The target is a peptidase M13 C-terminal domain-containing protein from Rhipicephalinae.

Target sequence: MEIPAGVLQHPFFNVEGPPALNYGSVGMIIGHEMMHGYDKDGTEYDADGMRRQWATPVFLKKYTEREMCVRESHRAVETARARQAALNDTIDSENVADLVGTRLAHAAFASLPPAERNVRLPGLNLTAEHLFFIGHCAKWCQSHRVIREDYAPGRSRCIVPLMNMAEFSDAFGCAPQAPMNPPKKCTFW

Starting minibinder: MKFKLTKEELKKLFKENPEIGIAFVYALIILRNLGIDIPVEDIIKYLRSIGREDLVEELEEYI

A model of the two together, with the target as the first chain:
């Protein structure tokens, strides 16, 4: 995989870091950007950038249903009425890309040979799976606002992709129906 | 991507990239506040072992 130099300078990416942290942070960002080429807005343009409608009505209907699931997940974790009301088609695109990007990054991480995949932080009782999901959240948590302010956007971007992944609940042993392990999870392809 | 880390390399990582350390701590706090079983005592011991008492102080403010 070729990664642009600017992405390699992301504050959570380090060539010497555990792969789990890099895949959860930078790998997710790469998956997020790749998803924009296939989201609802991207389906109006072909590979040359010319305006075309290449997606089928069935694809667009399913895409919209998946978008609404993700919007409702964000609505469920947002406590500020104004932020819930601001959820819209533009923000849906970003929130869908977060979910898909996290799944793509996790799949790539899970495909690594065990010796690469299972690098941990020495002296700390956290598995590589734990580090992947912690790395995902850390990219949104550069200010204490995400702790002190229930309304900080980074908080929901940390929470929503993880609550929609069974892999997260399996890694952390979340009980069924716990807040981070809802019974209904949003899926994409 | 292939990464191999020793304890010394991790100490260097956290010393040279302080923003990684604070974001890591905030992510742990968010997850802990959501009921995730985060081993706080082990994390404090670890942060002290790599010379990051500043991160220990930050973590202790929120737990």
């Amino acid at each position: 995989m070729e990664i642009p130099a600017g992405v390699l300078q992301h504050p959570f990416f380090n060539v010497e870091g555990p792969p789990a942290l890099n895949y959860g942070s930078v790998g997710m960002i790469i998956g997020h950007e790749m998803m924009h080429g296939y989201d609802k807005d991207g389906t109006e343009y072909d590979a040359d950038g010319m305006r075309r409608q290449w997606a089928t009505p069935v694809f667009l209907k399913k895409y919209t249903e998946r978008e609404m699931c993700v919007r409702e997940s964000h609505r469920a974790v947002e406590t500020a009425r104004a932020r819930q009301a601001a959820l819209n088609d533009t923000i849906d695109s970003e929130n869908v890309a977060d979910l898909v990007g996290t799944r793509l990054a996790h799949a790539a991480f899970a495909s690594l040979p065990p010796a690469e995949r299972n690098v941990r932080l020495p002296g700390l009782n956290l598995t590589a799976e734990h580090l992947f999901f912690i790395g995902h959240c850390a990219k949104w948590c550069q200010s204490h606002r995400v702790i002190r302010e229930d309304y900080a956007p980074g908080r929901s971007r940390c929470i929503v992709p993880l609550m929609n992944m069974a892999e997260f609940s399996d890694a952390f042993g979340c009980a069924p129906q716990a807040p981070m392990n809802p019974p209904k999870k949003c899926t994409f392809w | 991507m292939k990464f191999k880390l020793t304890k010394e390399e991790l100490k260097k990582l956290f010393k040279e990239n302080p923003e990684i350390g604070i974001a890591f701590v905030y992510a742990l706090i968010i997850l802990r506040n959501l009921g995730i079983d985060i081993p706080v005592e082990d994390i404090i011991k670890y942060l002290r072992s790599i010379g990051r008492e500043d991160l220990v102080e930050e973590l202790e403010e929120y737990i």

All structures and outcomes here were computed by a prediction model rather than measured, so real binding may differ.

The first mutant combined D42A and I43T, and computed binding went down. Both sites lie in the binder's third helix, where D42 had grazed target L124 and N125, and I43 only L124. The model could not place the mutant reliably, and such light contacts hardly explain why.

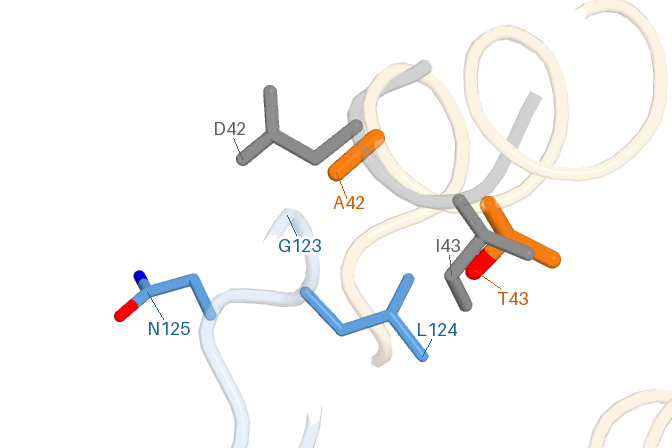
D42A and I43T near target L124 and N125, with old side chains gray, new ones orange and target residues blue. The close-ups each come from a single predicted structure, whose polar contacts are dashed; the discussion ignores those that don't recur across predictions.

With F3K, Y26K, L28Y and E60K, the binder was far less likely to bind, by the model. In the second helix, Y26 had rested against target C141, S143, H144 and I147, and L28 against I134, while F3 and E60 made little contact. No dependable pose emerged. Replacing a packed ring with a charged chain is a plausible cause, though the edits cannot be separated.

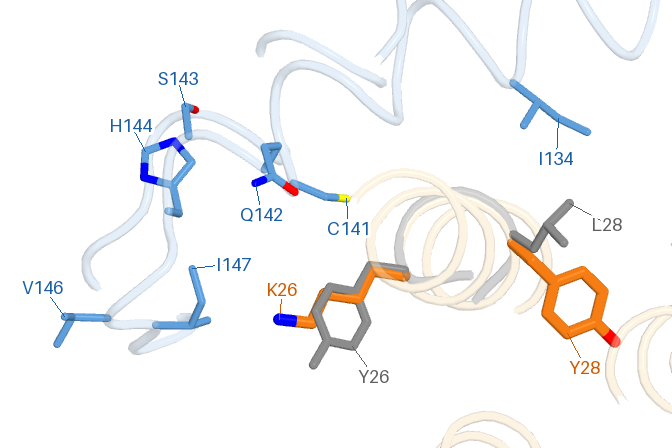
Y26K and L28Y with target I134, C141, S143, H144 and I147.

K4Y left computed binding about level. K4, in the first helix, had skimmed target E16, whereas the tyrosine lay against R120 and P122. The pose shifted, adding a backbone hydrogen bond from binder F3 to target R120 and a salt bridge from binder K12 to target E16. These contacts brought no net gain, and the starting design stayed the parent.

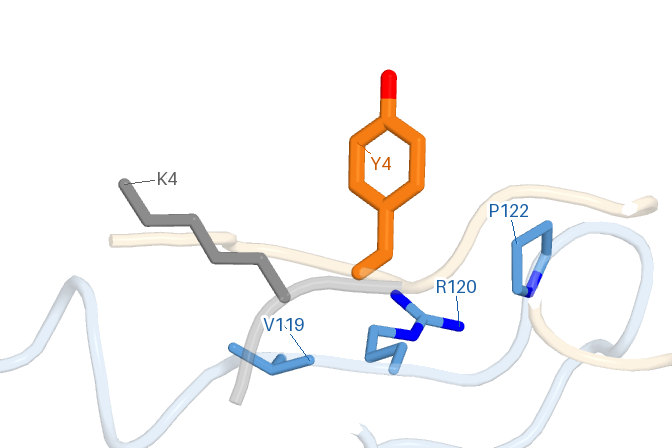
K4Y near target R120 and P122, with the old binder laid onto the new pose.

Y26W with A27L was computed to be strongly unfavorable. A27 had sat against target C137 and A138, next to the Y26 site, and the enlarged pair gave no trustworthy pose. This face of the second helix may have little room to spare.

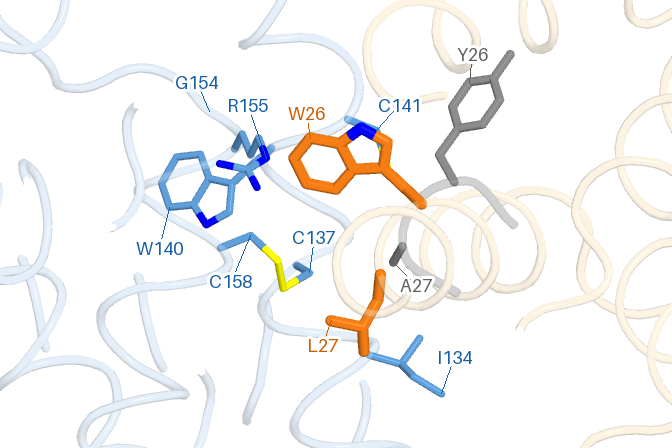
Y26W and A27L with target I134, C137, W140 and C141.

For I43M, computed binding fell. The isoleucine had only brushed target L124, and with methionine the placement became uncertain. Perhaps a compact, branched side chain suits the third helix here, but the contacts do not settle it.

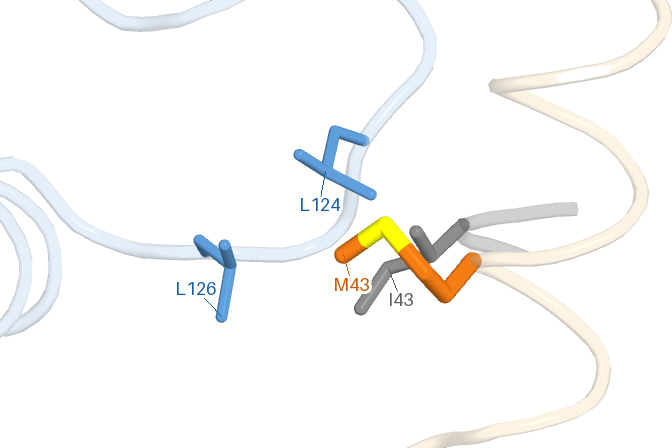
I43M near target L124 and L126.

Y26W alone made the binder less likely to bind, by the model, and left no reliable pose. Tryptophan is also aromatic, but its larger ring system may not fit where tyrosine met target C141, S143, H144 and I147. The drop was smaller than with A27L included, suggesting that leucine at 27 had carried its own cost.

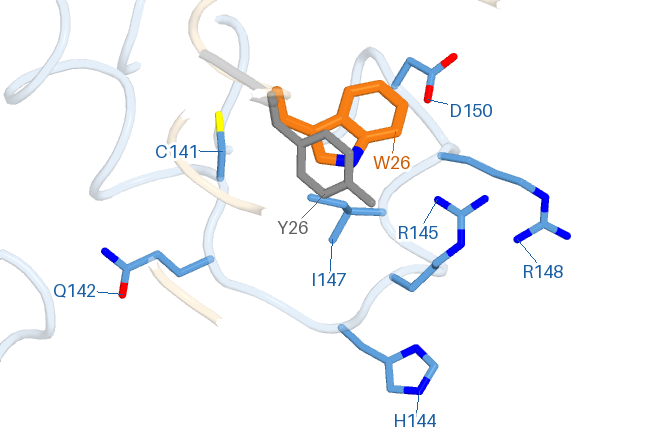
Y26W with target C141, H144, I147 and R148.

Computed binding dropped sharply with L28N, I36D, I43K and E61S. L28 had touched target I134, the loop residue I36 had nestled against F168, F172 and M180, I43 had grazed L124, and E61 in the fourth helix had formed a salt bridge with R148. The model found no convincing complex. Polar groups facing greasy surfaces probably hurt, as might losing the charge pair.

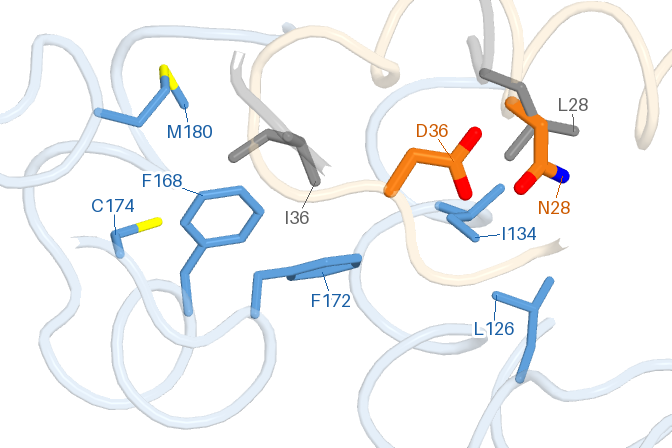
I36D and L28N with target I134, F168, F172 and M180, the mutant laid onto the earlier design's pose.

K4V was computed to be favorable. Where lysine had barely reached target E16, valine sat against P122. A small nonpolar group plausibly suits the proline ring, although tyrosine had also reached it without benefit, so contact alone was not enough. This mutant became the parent.

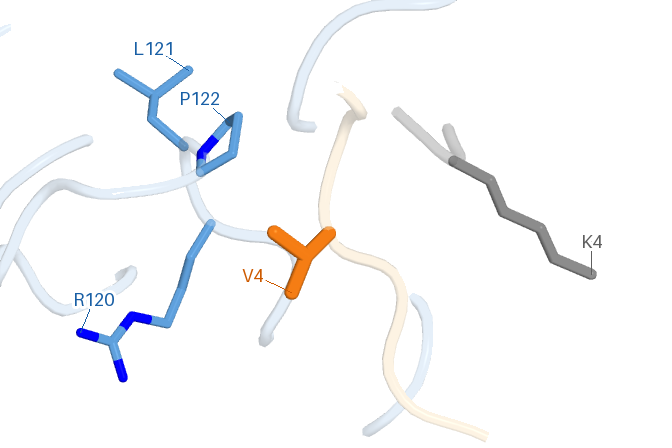
K4V near target R120, L121 and P122, with the old binder laid onto the new pose.

The set L10D, E16Q, L28F and I43Y lowered computed binding. In the first helix, L10 had covered target L121 and P122, but aspartate kept only P122. Binder Q16 gained a hydrogen bond to target N14, F28 still met I134, and Y43 leaned on L124. Elsewhere, binder F24 gained target L21 and binder I20 lost P11. A charge beside the nonpolar L121 may have outweighed the additions.

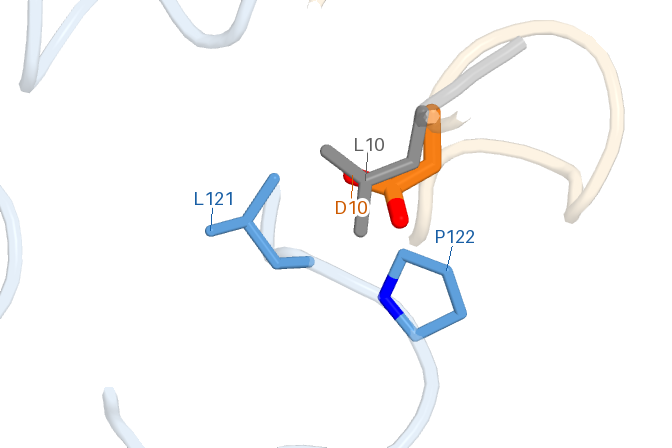
L10D beside target L121 and P122.

M1L plus A23M proved heavily unfavorable in the model. The terminal M1 had touched target A115, and A23 in the second helix had been tucked against F12, A138 and Q142. No stable placement was found, possibly because methionine crowded a space that fitted alanine.

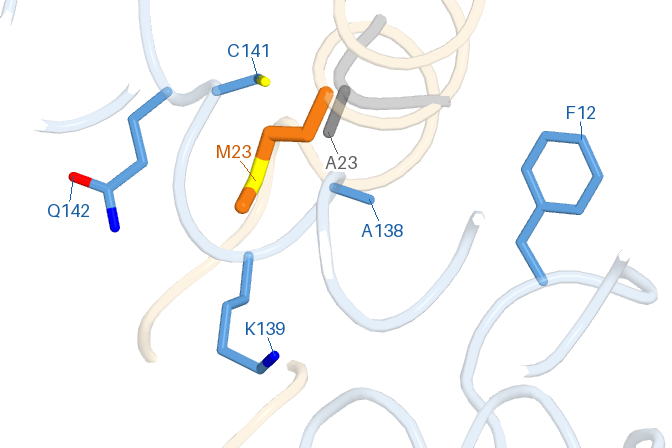
A23M among target F12, A138, C141 and Q142.

After L31Q and Y62F, the binder was much less likely to bind, by the model. L31 in the second helix had contacted target F168, and Y62 in the fourth had contacted I147. The pose was unresolved. Phenylalanine keeps the ring, so a polar amide facing F168 seems the likelier problem, but neither edit was tested alone.

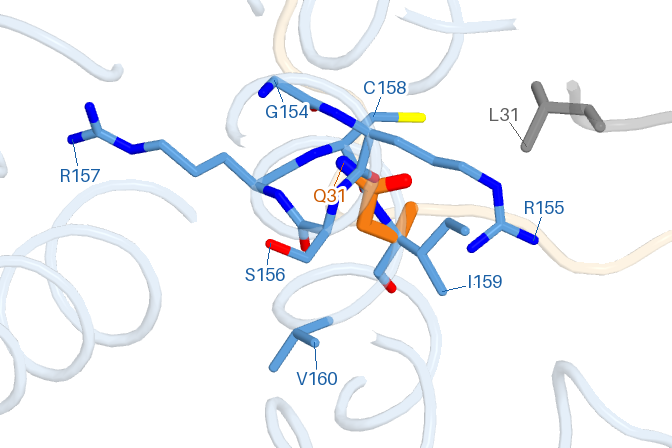
L31Q near target R155, C158 and I159, the mutant laid onto the earlier design's pose.

F3Y with I36N sent computed binding steeply down. F3 had lain on target V119 and hydrogen bonded through its backbone to R120, while I36 had occupied the F168, F172 and M180 patch. The model could not settle on a complex. As with aspartate earlier, a polar residue at 36 is a reasonable suspect.

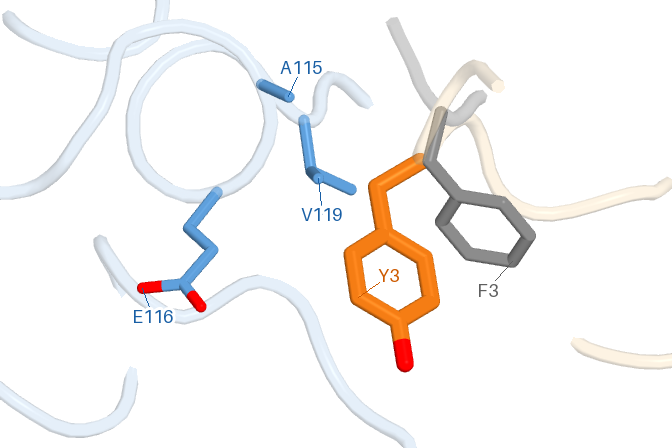
F3Y near target A115, E116 and V119.

T6I together with L34H raised computed binding substantially. T6 in the first helix had grazed target P122, and I6 had no consistent partner. H34, at the end of the second helix, kept leucine's contacts with I159 and M180. Binder L10 traded target L121 for G17 and P18, L5 lost P18, I30 lost I147, and binder E9 approached the like-charged target E16. These changes do not explain the gain or show which edit produced it. Both were kept in the new parent.

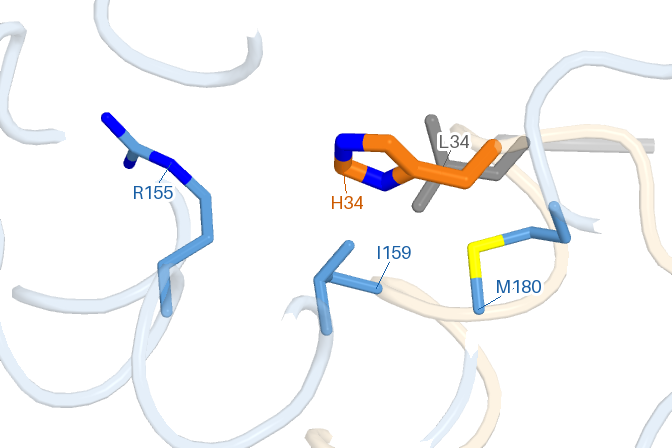
L34H with target R155, I159 and M180.

Computed binding went up with F3E, L10M, A23G and I43V. F3 had by then no lasting contact, whereas E3 rested on target P122. M10 reached L21 and L121 in place of G17, P18 and P122. G23 only skirted A138, C141 and Q142, where alanine had pressed on F12 and A138, and V43 kept L124. Binder I6 now met target P18 and P122, and E9 lay against E16 without the earlier charge conflict, though binder K7 and L13 lost P122 and N14. Better seating of the first helix may account for the improvement. All four edits were carried forward.

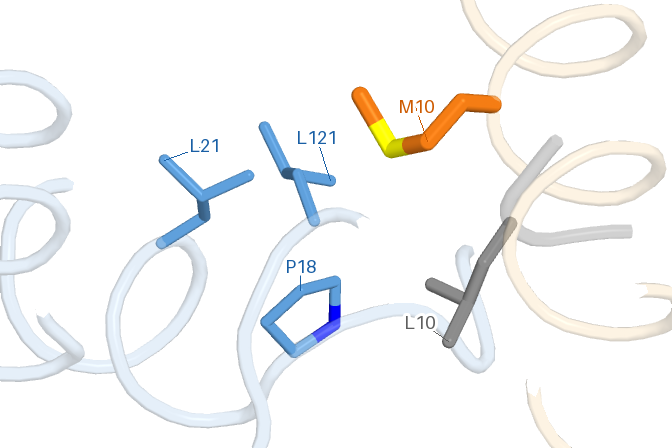
L10M with target P18, L21 and L121, the old binder laid onto the new pose.

The combination of E19D, Y26R, A27L and E61M was computed to be very unfavorable. E19 had touched target Q142, Y26 had spanned C141, S143, H144, V146 and I147, A27 had fitted against C137, A138 and C141, and E61 had just reached R148. No credible pose remained, consistent with the earlier losses when positions 26 and 27 were altered.

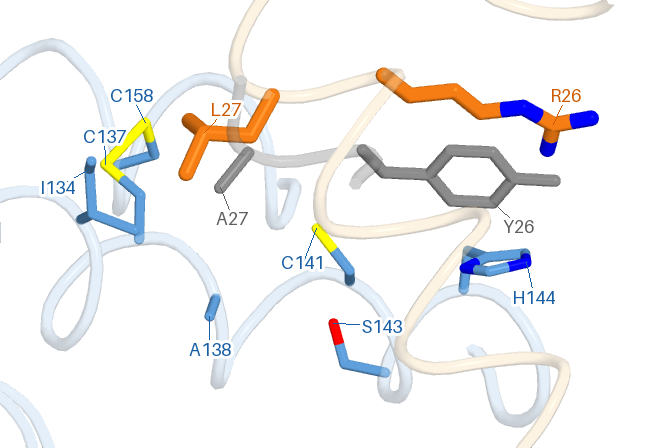
A27L and Y26R with target C137, A138, C141, S143 and H144.

The best design overall carried F3E, K4V, T6I, L10M, A23G, L34H and I43V. It was far more likely to bind than the start, by the model, with a confidently predicted interface.

Final minibinder: MKEVLIKEEMKKLFKENPEIGIGFVYALIILRNHGIDIPVEDVIKYLRSIGREDLVEELEEYI

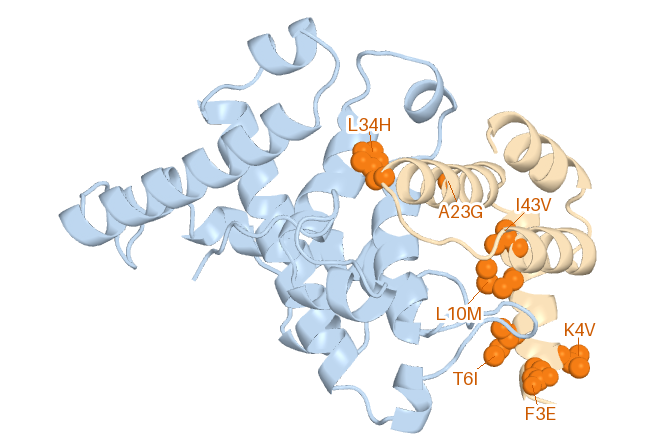
The final complex, with the target pale blue, the binder pale orange and side chains that differ from the start as orange spheres.

The predictions favor a mostly nonpolar interface centered on the binder's second helix. They favor tyrosine at 26 against target C141 to I147, and small residues at 23 and 27 near A138. Hydrophobic side chains suit 24 and 28 by I134, 30 by I159, and 31 and 36 by F168, while histidine fits at 34 by I159 and M180. Around the core, the preferred design has V4, I6 and M10 in the first helix, the latter two meeting target P18, L21, L121 and P122. It also has a compact branched residue at 43 on L124, and Y62 hydrogen bonded to R148.

The model disfavored tryptophan at 26 and methionine at 43 as single edits. Bulk at 23 or 27, a positive charge at 26, aspartate at 10, and polar residues at 28, 31 or 36 also look worth avoiding, though that evidence comes from combined edits.